# A nanobody against ribonuclease inhibitor

The binder covers an exposed strand edge on ribonuclease inhibitor, along with neighbouring loops rich in leucine and proline. The target comes from Laurasiatheria, and its sequence may represent only one domain.

Target: MKLDIQCEQLSDARWTELLPLIQQYEVVRLDDCGLTEVRCKDIGSALQANPSLTELSLRTNELGDGGVLLVLQGLQSPTCKIQKLSLQNCCLTEAGCSVLPG

Starting nanobody (VHH): QVQLVESGGGLVQAGDSLRLSCAASGRTFSLKNMGWFRQAPGKERERVASIRSSDGKTDYADSVKGRFTISRDNAKRTLYLQMNTLKPEDTAVYYCAAMDSDNTLYWGQGTQVTVSS

In silico complex, binder last:
């Protein structure tokens, strides 16, 4: 099951509706959705609850180093089976990349 | 797409050596960095070692410096972790990881390493 949203500014109500899906789906793509560091906490928490997730895309969102760290913390769950994480165009600095393999 | 498959894990005694392998397939020419992570029961996943594709620069966690060596065979598209003088504290699931030029991160399924005293 896949959740794929592109080029959509997400209202708080819409965001609340999506969180249960992010907790259940195998593929989650939220590209260019106006995501910020605040919503990365929600994503991280949802990913800790999702044992089925294999792919996450957050391309073209202004997450910054702090937002990416929050997402990566959610992926540390022992049940997480993620294989692919797309962070293209997410406003990472060199410091934020230090928690990645390069 | 890139796929990563680890192998070489197992049960060994303290002081033994193991070599882990990670076979990479797919569009591996775009990879800019590769590395090994590990996660012990109840602990956060930690970076163990990394190697940068552009110049071969390596980096190691303090806990493994002098004991572990990361290396890469580009012709075989394989990443290695030579683990010497293993300790019970090294017991973990070891994951191969890579990042491509588009900042896409890939992980394998992991291989278990268990070091008994």
């Amino acid at each position: 099951m896949k959740l794929d949203i592109q080029c959509e500014q997400l209202s708080d109500a819409r965001w609340t509706e999506l969180l249960p899906l992010i907790q259940q789906y195998e593929v989650v793509r939220l590209d260019d959705c106006g995501l910020t560091e605040v919503r990365c906490k929600d994503i991280g928490s949802a990913l800790q609850a999702n044992p089925s997730l294999t792919e996450l895309s957050l391309r073209t969102n202004e997450l910054g180093d702090g937002g990416v760290l929050l997402v990566l913390q959610g992926l540390q769950s022992p049940t997480c089976k993620i294989q692919k994480l797309s962070l293209q165009n997410c406003c990472l600095t060199e410091a934020g990349c230090s928690v990645l393999p390069g | 797409q890139v796929q990563l498959v680890e192998s070489g894990g197992g049960l060994v005694q303290a002081g033994d050596s193991l070599r882990l392998s990670c076979a990479a397939s797919g569009r591996t020419f775009s990879l800019k960095n590769m590395g090994w992570f590990r996660q012990a029961p109840g602990k956060e996943r930690e970076r163990v070692a990394s190697i940068r594709s552009s110049d071969g620069k390596t980096d190691y966690a303090d806990s493994v410096k002098g004991r572990f060596t990361i290396s890469r065979d580009n012709a075989k598209r394989t990443l290695y972790l030579q683990m010497n003088t293993l300790k019970p504290e090294d017991t973990a699931v070891y994951y191969c990881a890579a990042m491509d030029s588009d900042n896409t991160l890939y992980w394998g399924q992991g291989t278990q390493v268990t070091v008994s005293s």

Every structure and binding outcome here is computed, and none is measured. Numbering is sequential along each chain, not by an antibody scheme. Residues are the binder's unless marked as the target's.

In the starting design, CDR3 runs along the strand: N103, L105 and framework W107 form backbone hydrogen bonds with target L87, L85 and Q83, respectively. Each candidate is built from and compared with the reference, the best design so far.

## 1. G35N and T104I

G35 in CDR1 has no lasting target contact, while T104 in CDR3 rests on target K84 and S86. What the pair does to predicted binding is weaken it greatly. No reliable pose emerges, so the cause is unclear.

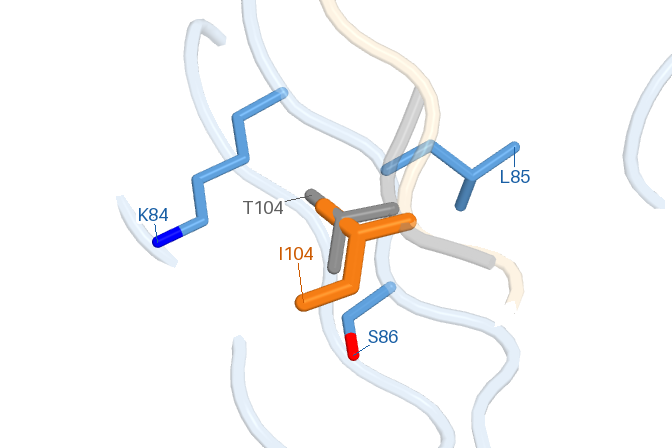
T104I beside target K84, L85 and S86, with the old side chain gray, the new one orange and the target blue. Each close-up shows one of several predicted models, with close polar atoms joined by dashes; only those that persist from model to model count as bonds in the text.

## 2. N103R and Y106Q

N103 pairs with target L87, and Y106 in CDR3 lies against target K84. Given these mutations, the model would expect much poorer binding. The binder finds no convincing placement, perhaps because charged arginine suits the leucine surface poorly.

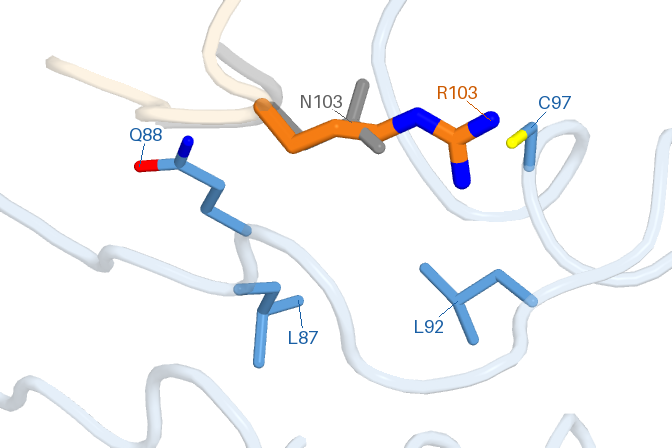
N103R with target L87, Q88, L92 and C97.

## 3. L31I and N33L

In CDR1, L31 lacks a steady partner, while N33 touches target P101 and G102 and hydrogen-bonds to the proline's backbone. These mutations on the binder: predicted binding sharply down. The pose is uncertain, and leucine's inability to form that bond may contribute.

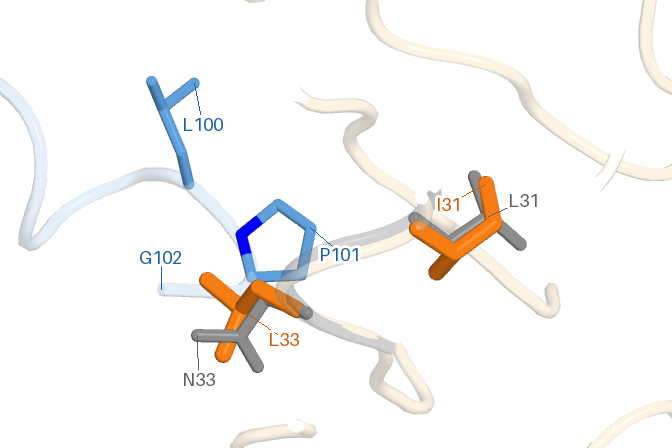
N33L and L31I overlaid on the earlier pose, with target L100, P101 and G102.

## 4. N33E and A97S

N33 bonds to target P101, which A97 in CDR3 grazes. What this pair does to predicted binding is strengthen it, and it becomes the reference. E33 only brushes that proline and S97 has no steady partner, so contacts do not explain the gain.

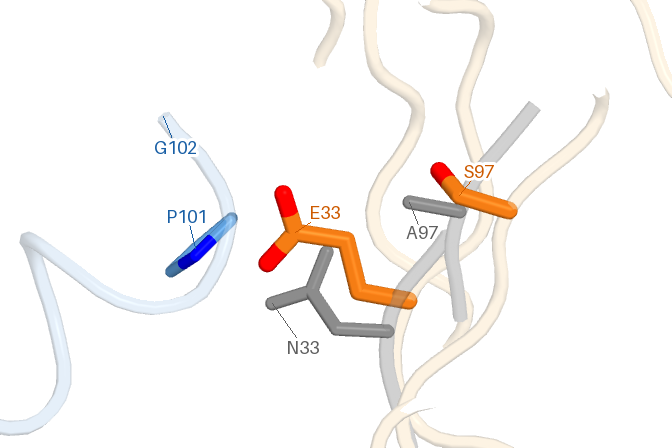
N33E and A97S with target P101 and G102.

## 5. T104L and Y106L

Both original residues touch target K84, and T104 also meets target S86. Given the leucines, expected binding is about the same, and the reference stays. L104 keeps only the serine contact, L106 keeps the lysine, and framework Q39 gains a hydrogen bond to the backbone of target S77. These changes may offset each other.

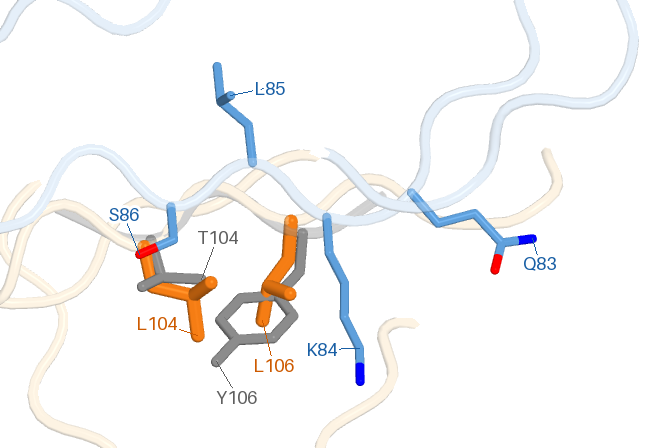
T104L and Y106L along target Q83 to S86.

## 6. E33P and T104Y

E33 skims target P101, and T104 sits on target K84 and S86. This pair on the binder: predicted binding far below the reference. No dependable pose results. Proline may distort CDR1, or tyrosine may crowd the strand.

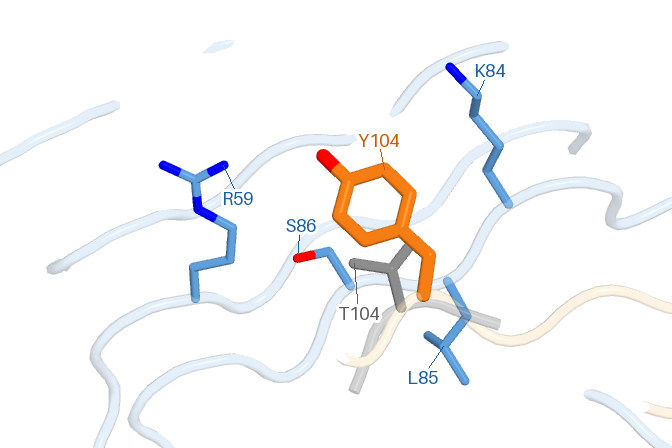
T104Y with target R59, K84, L85 and S86.

## 7. D102G and L105N

In CDR3, D102 touches target Q88, while L105 nestles against target L85 and L100. The predicted effect is to weaken binding severely. The complex is unresolved, plausibly because polar asparagine is a poor partner for leucines, though glycine could also loosen the loop.

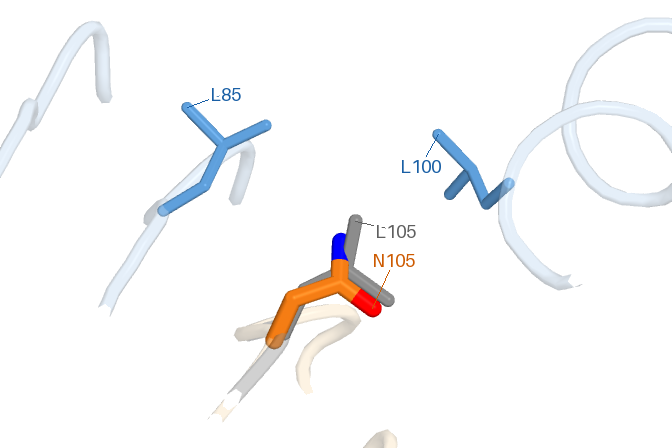
L105N overlaid on the earlier pose, with target L85 and L100.

## 8. D102V and T104I

D102 meets target Q88, and T104 meets target K84 and S86. Given these mutations, the model would expect diminished binding. Both new residues keep the same partners, leaving the loss unexplained by contacts.

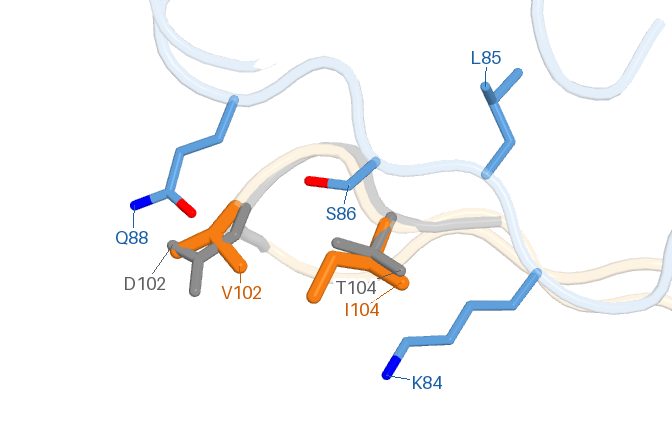
T104I and D102V with target K84, S86 and Q88.

## 9. T104V and L105E

T104 lies over target K84 and S86, and L105 against target L85 and L100. These mutations on the binder: modelled binding steeply down. There is no trustworthy pose. Burying glutamate's charge among leucines is a likely cost.

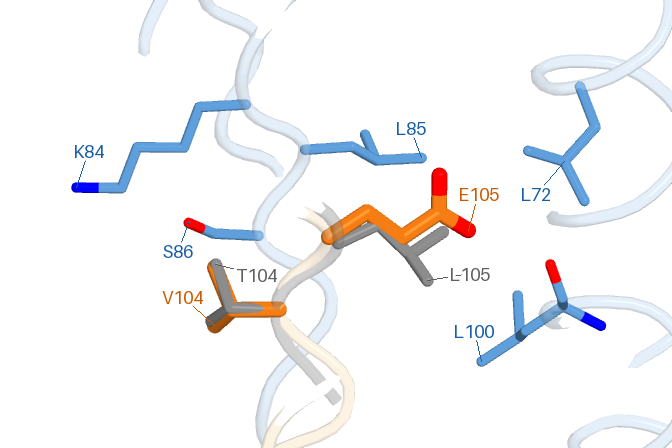
L105E and T104V overlaid on the earlier pose, with target L72, K84, L85, S86 and L100.

## 10. L105M and Y106S

L105 contacts target L85 and L100, and Y106 leans on target K84. What the pair does to computed binding is weaken it markedly. Placement is uncertain. Flexible methionine may fit less snugly, and serine offers little surface to the lysine.

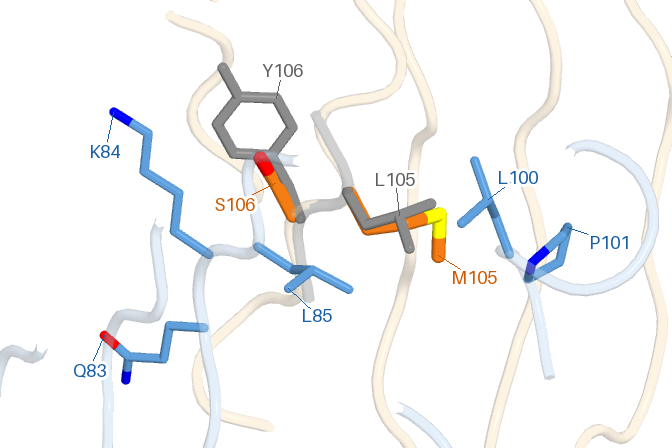
L105M and Y106S with target K84, L85, L100 and P101.

## 11. E33S and T104P

E33 grazes target P101, and T104 rests on target K84 and S86. Given this pair, expected binding is greatly reduced. No clear pose forms. Proline lacks a backbone NH and probably disturbs the paired strand, although E33S may contribute.

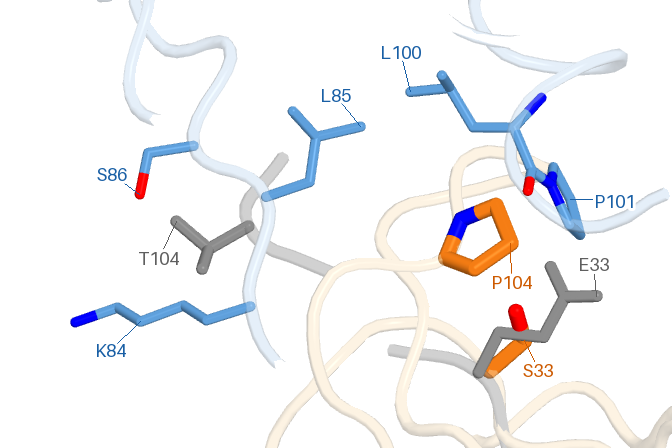
T104P and E33S overlaid on the earlier pose, with target K84, S86 and P101.

## 12. M99L and N103I

In the reference, both CDR3 residues touch target L100, and N103 pairs with target L87. These mutations on the binder: predicted binding far up, making this the new reference.

I103 keeps the backbone bond and now also presses against target L87. L99 only skims target L100, while E33 gains contact with target G102. Isoleucine is hydrophobic and favors strands, so it probably suits this leucine-lined edge, but neither mutation is tested alone.

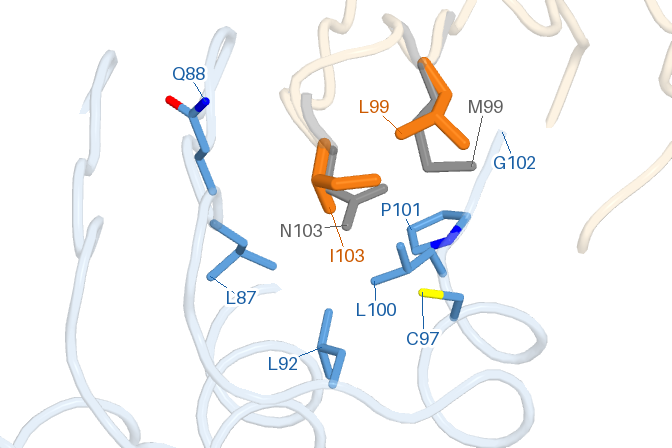
N103I and M99L with target L87, L92, L100 and G102.

## 13. L31I and S101R

Neither L31 nor CDR3's S101 holds a steady target contact. What the pair does to predicted binding is leave it about level, and the reference stays. The new residues also lack partners, which probably explains the tolerance and points to N33L as the liability in candidate 3.

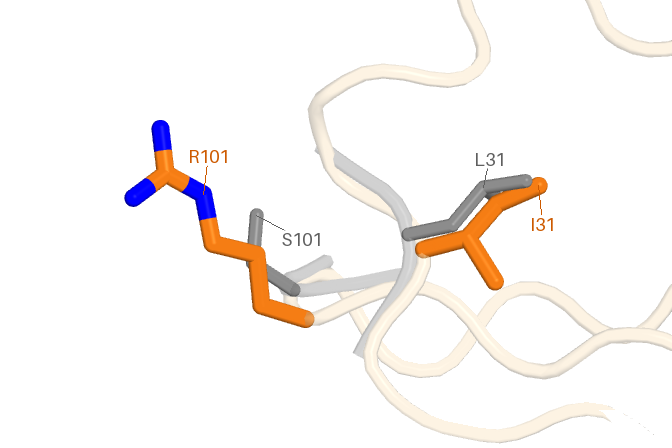
L31I and S101R, with no target residue near enough to draw.

## 14. D102M and Y106L

D102 touches target Q88, and Y106 touches target K84. Given these mutations, the model would expect far weaker binding. The pose is unreliable. Since candidate 5 tolerates Y106L, suspicion falls on losing aspartate beside the polar glutamine, though the backgrounds differ.

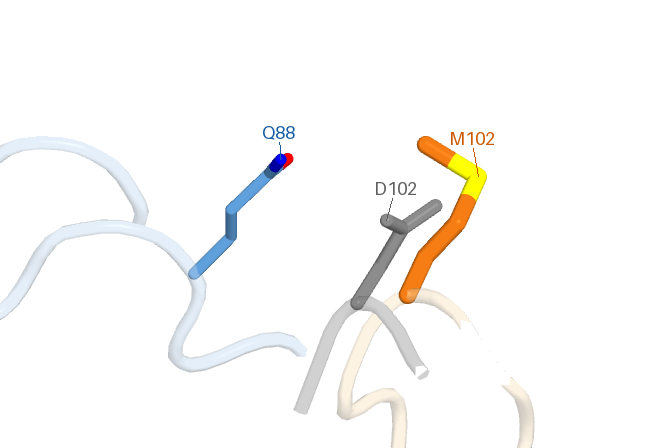
D102M overlaid on the earlier pose, with target Q88.

## 15. S97G and Y106L

S97 now brushes target G102, and Y106 lies on target K84. This pair on the binder: predicted binding down. L106 still meets the lysine, but framework Q1 loses its hydrogen bond to it. E33 also lets go of target G102, and L105 of target P101. Smaller residues at both ends of CDR3 may let the loop shift.

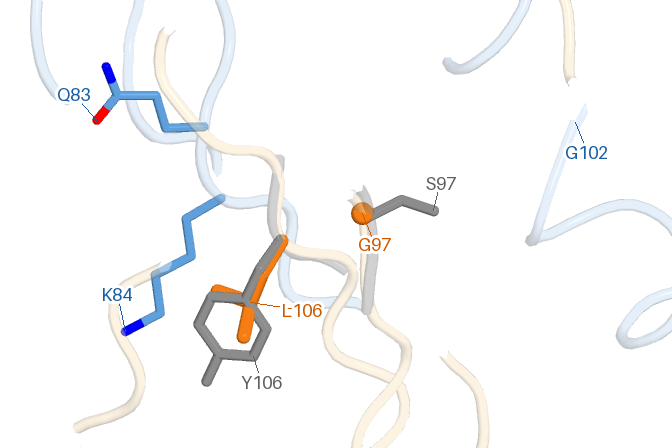
Y106L and S97G with target Q83, K84 and G102.

## 16. I103L and L105Y

I103 sits against target L87, and L105 among target L85, L100 and P101. The predicted effect is to weaken binding. Both backbone bonds survive, and L103 additionally reaches target C97. However, Y105 trades target L100 and P101 for target L87, while D102 loses target Q88 and T104 loses target S86. The ring may be too large for leucine's niche.

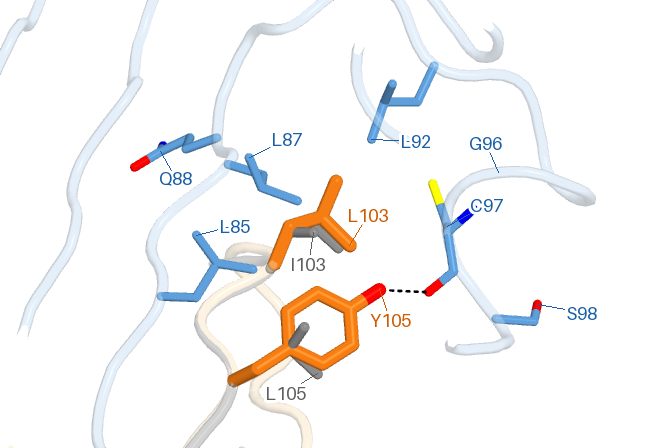
L105Y and I103L with target L85, L87, L92 and C97.

## 17. E33A and I103N

E33 touches target G102, and I103 lies against target L87. Given this pair, expected binding is much diminished. N103 retains the backbone bond without the packing, and A33 merely grazes target P101 and G102. With L99 still present, this suggests that isoleucine matters in candidate 12, although E33A clouds the comparison.

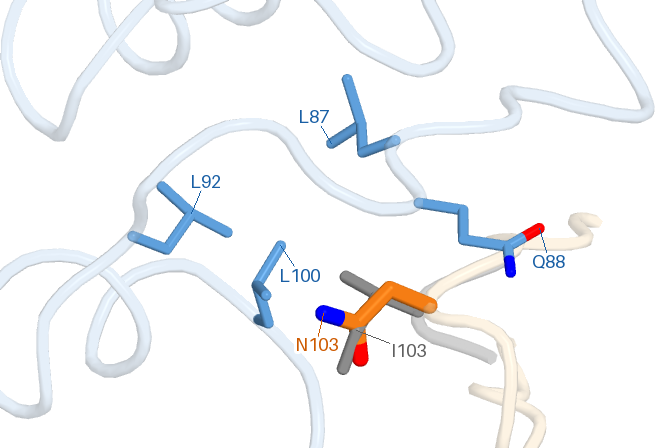
I103N with target L87, Q88, L92 and L100.

## 18. E33L and I103N

Again, E33 starts on target G102 and I103 on target L87. These mutations on the binder: computed binding heavily down. No credible pose appears. Lost packing at 103 may combine with a poorly suited leucine at 33, also present in candidate 3.

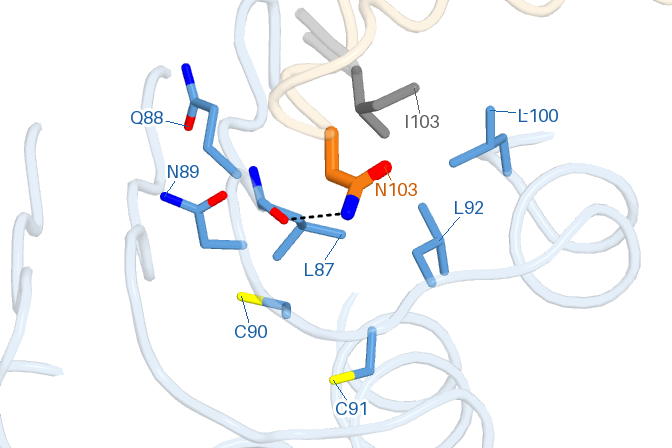
I103N with target L87 through L92 and L100.

## 19. T104Y and L105F

T104 contacts target K84 and S86, and L105 contacts target L85, L100 and P101. What the pair does to predicted binding is weaken it drastically. The binder has no settled position, possibly because the bulky rings hold the strands apart.

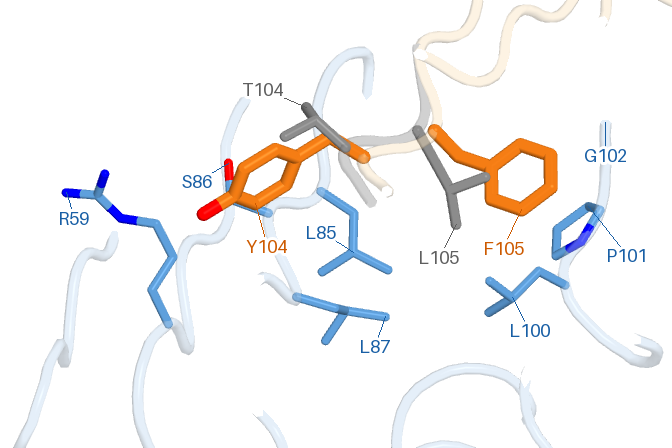
L105F and T104Y overlaid on the earlier pose, with target R59, L85, S86, L100 and P101.

## The best design and what the target favors

The best design is candidate 12, carrying N33E, A97S, M99L and N103I. Its predicted binding is far better than the starting design's, with moderate confidence in the interface.

Final sequence: QVQLVESGGGLVQAGDSLRLSCAASGRTFSLKEMGWFRQAPGKERERVASIRSSDGKTDYADSVKGRFTISRDNAKRTLYLQMNTLKPEDTAVYYCSALDSDITLYWGQGTQVTVSS

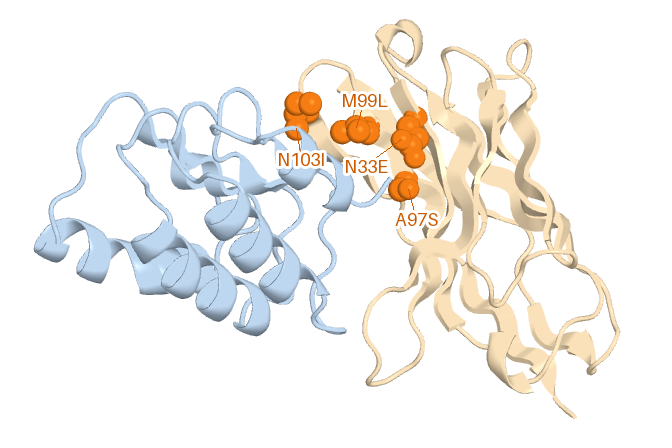
The final complex, with the target pale blue, the binder pale orange and side chains that differ from the start as orange spheres.

The predictions favor a binder strand that pairs with the target's edge through positions 103, 105 and 107 and covers it with hydrophobic side chains. I103 lies on target L87, L105 bridges target L85, L100 and P101, and W107 covers target I82, Q83, L85 and P101. Every candidate replacing L105 fares worse, although each carries a second mutation.

Around this core, the predictions favor keeping D102 by target Q88, small T104 over target K84 and S86, and Y106 and Q1 at target K84. Leucines at 104 and 106 are tolerated together but bring no gain. Glutamate is the best-supported choice at 33, near target G102, and Q39 hydrogen-bonds to the backbone of target Q76.

Since all mutations come in pairs, the cautions are inferences. The predictions argue against polar residues at 103, polar or aromatic ones at 105, proline or tyrosine at 104, leucine at 33, and giving up aspartate at 102.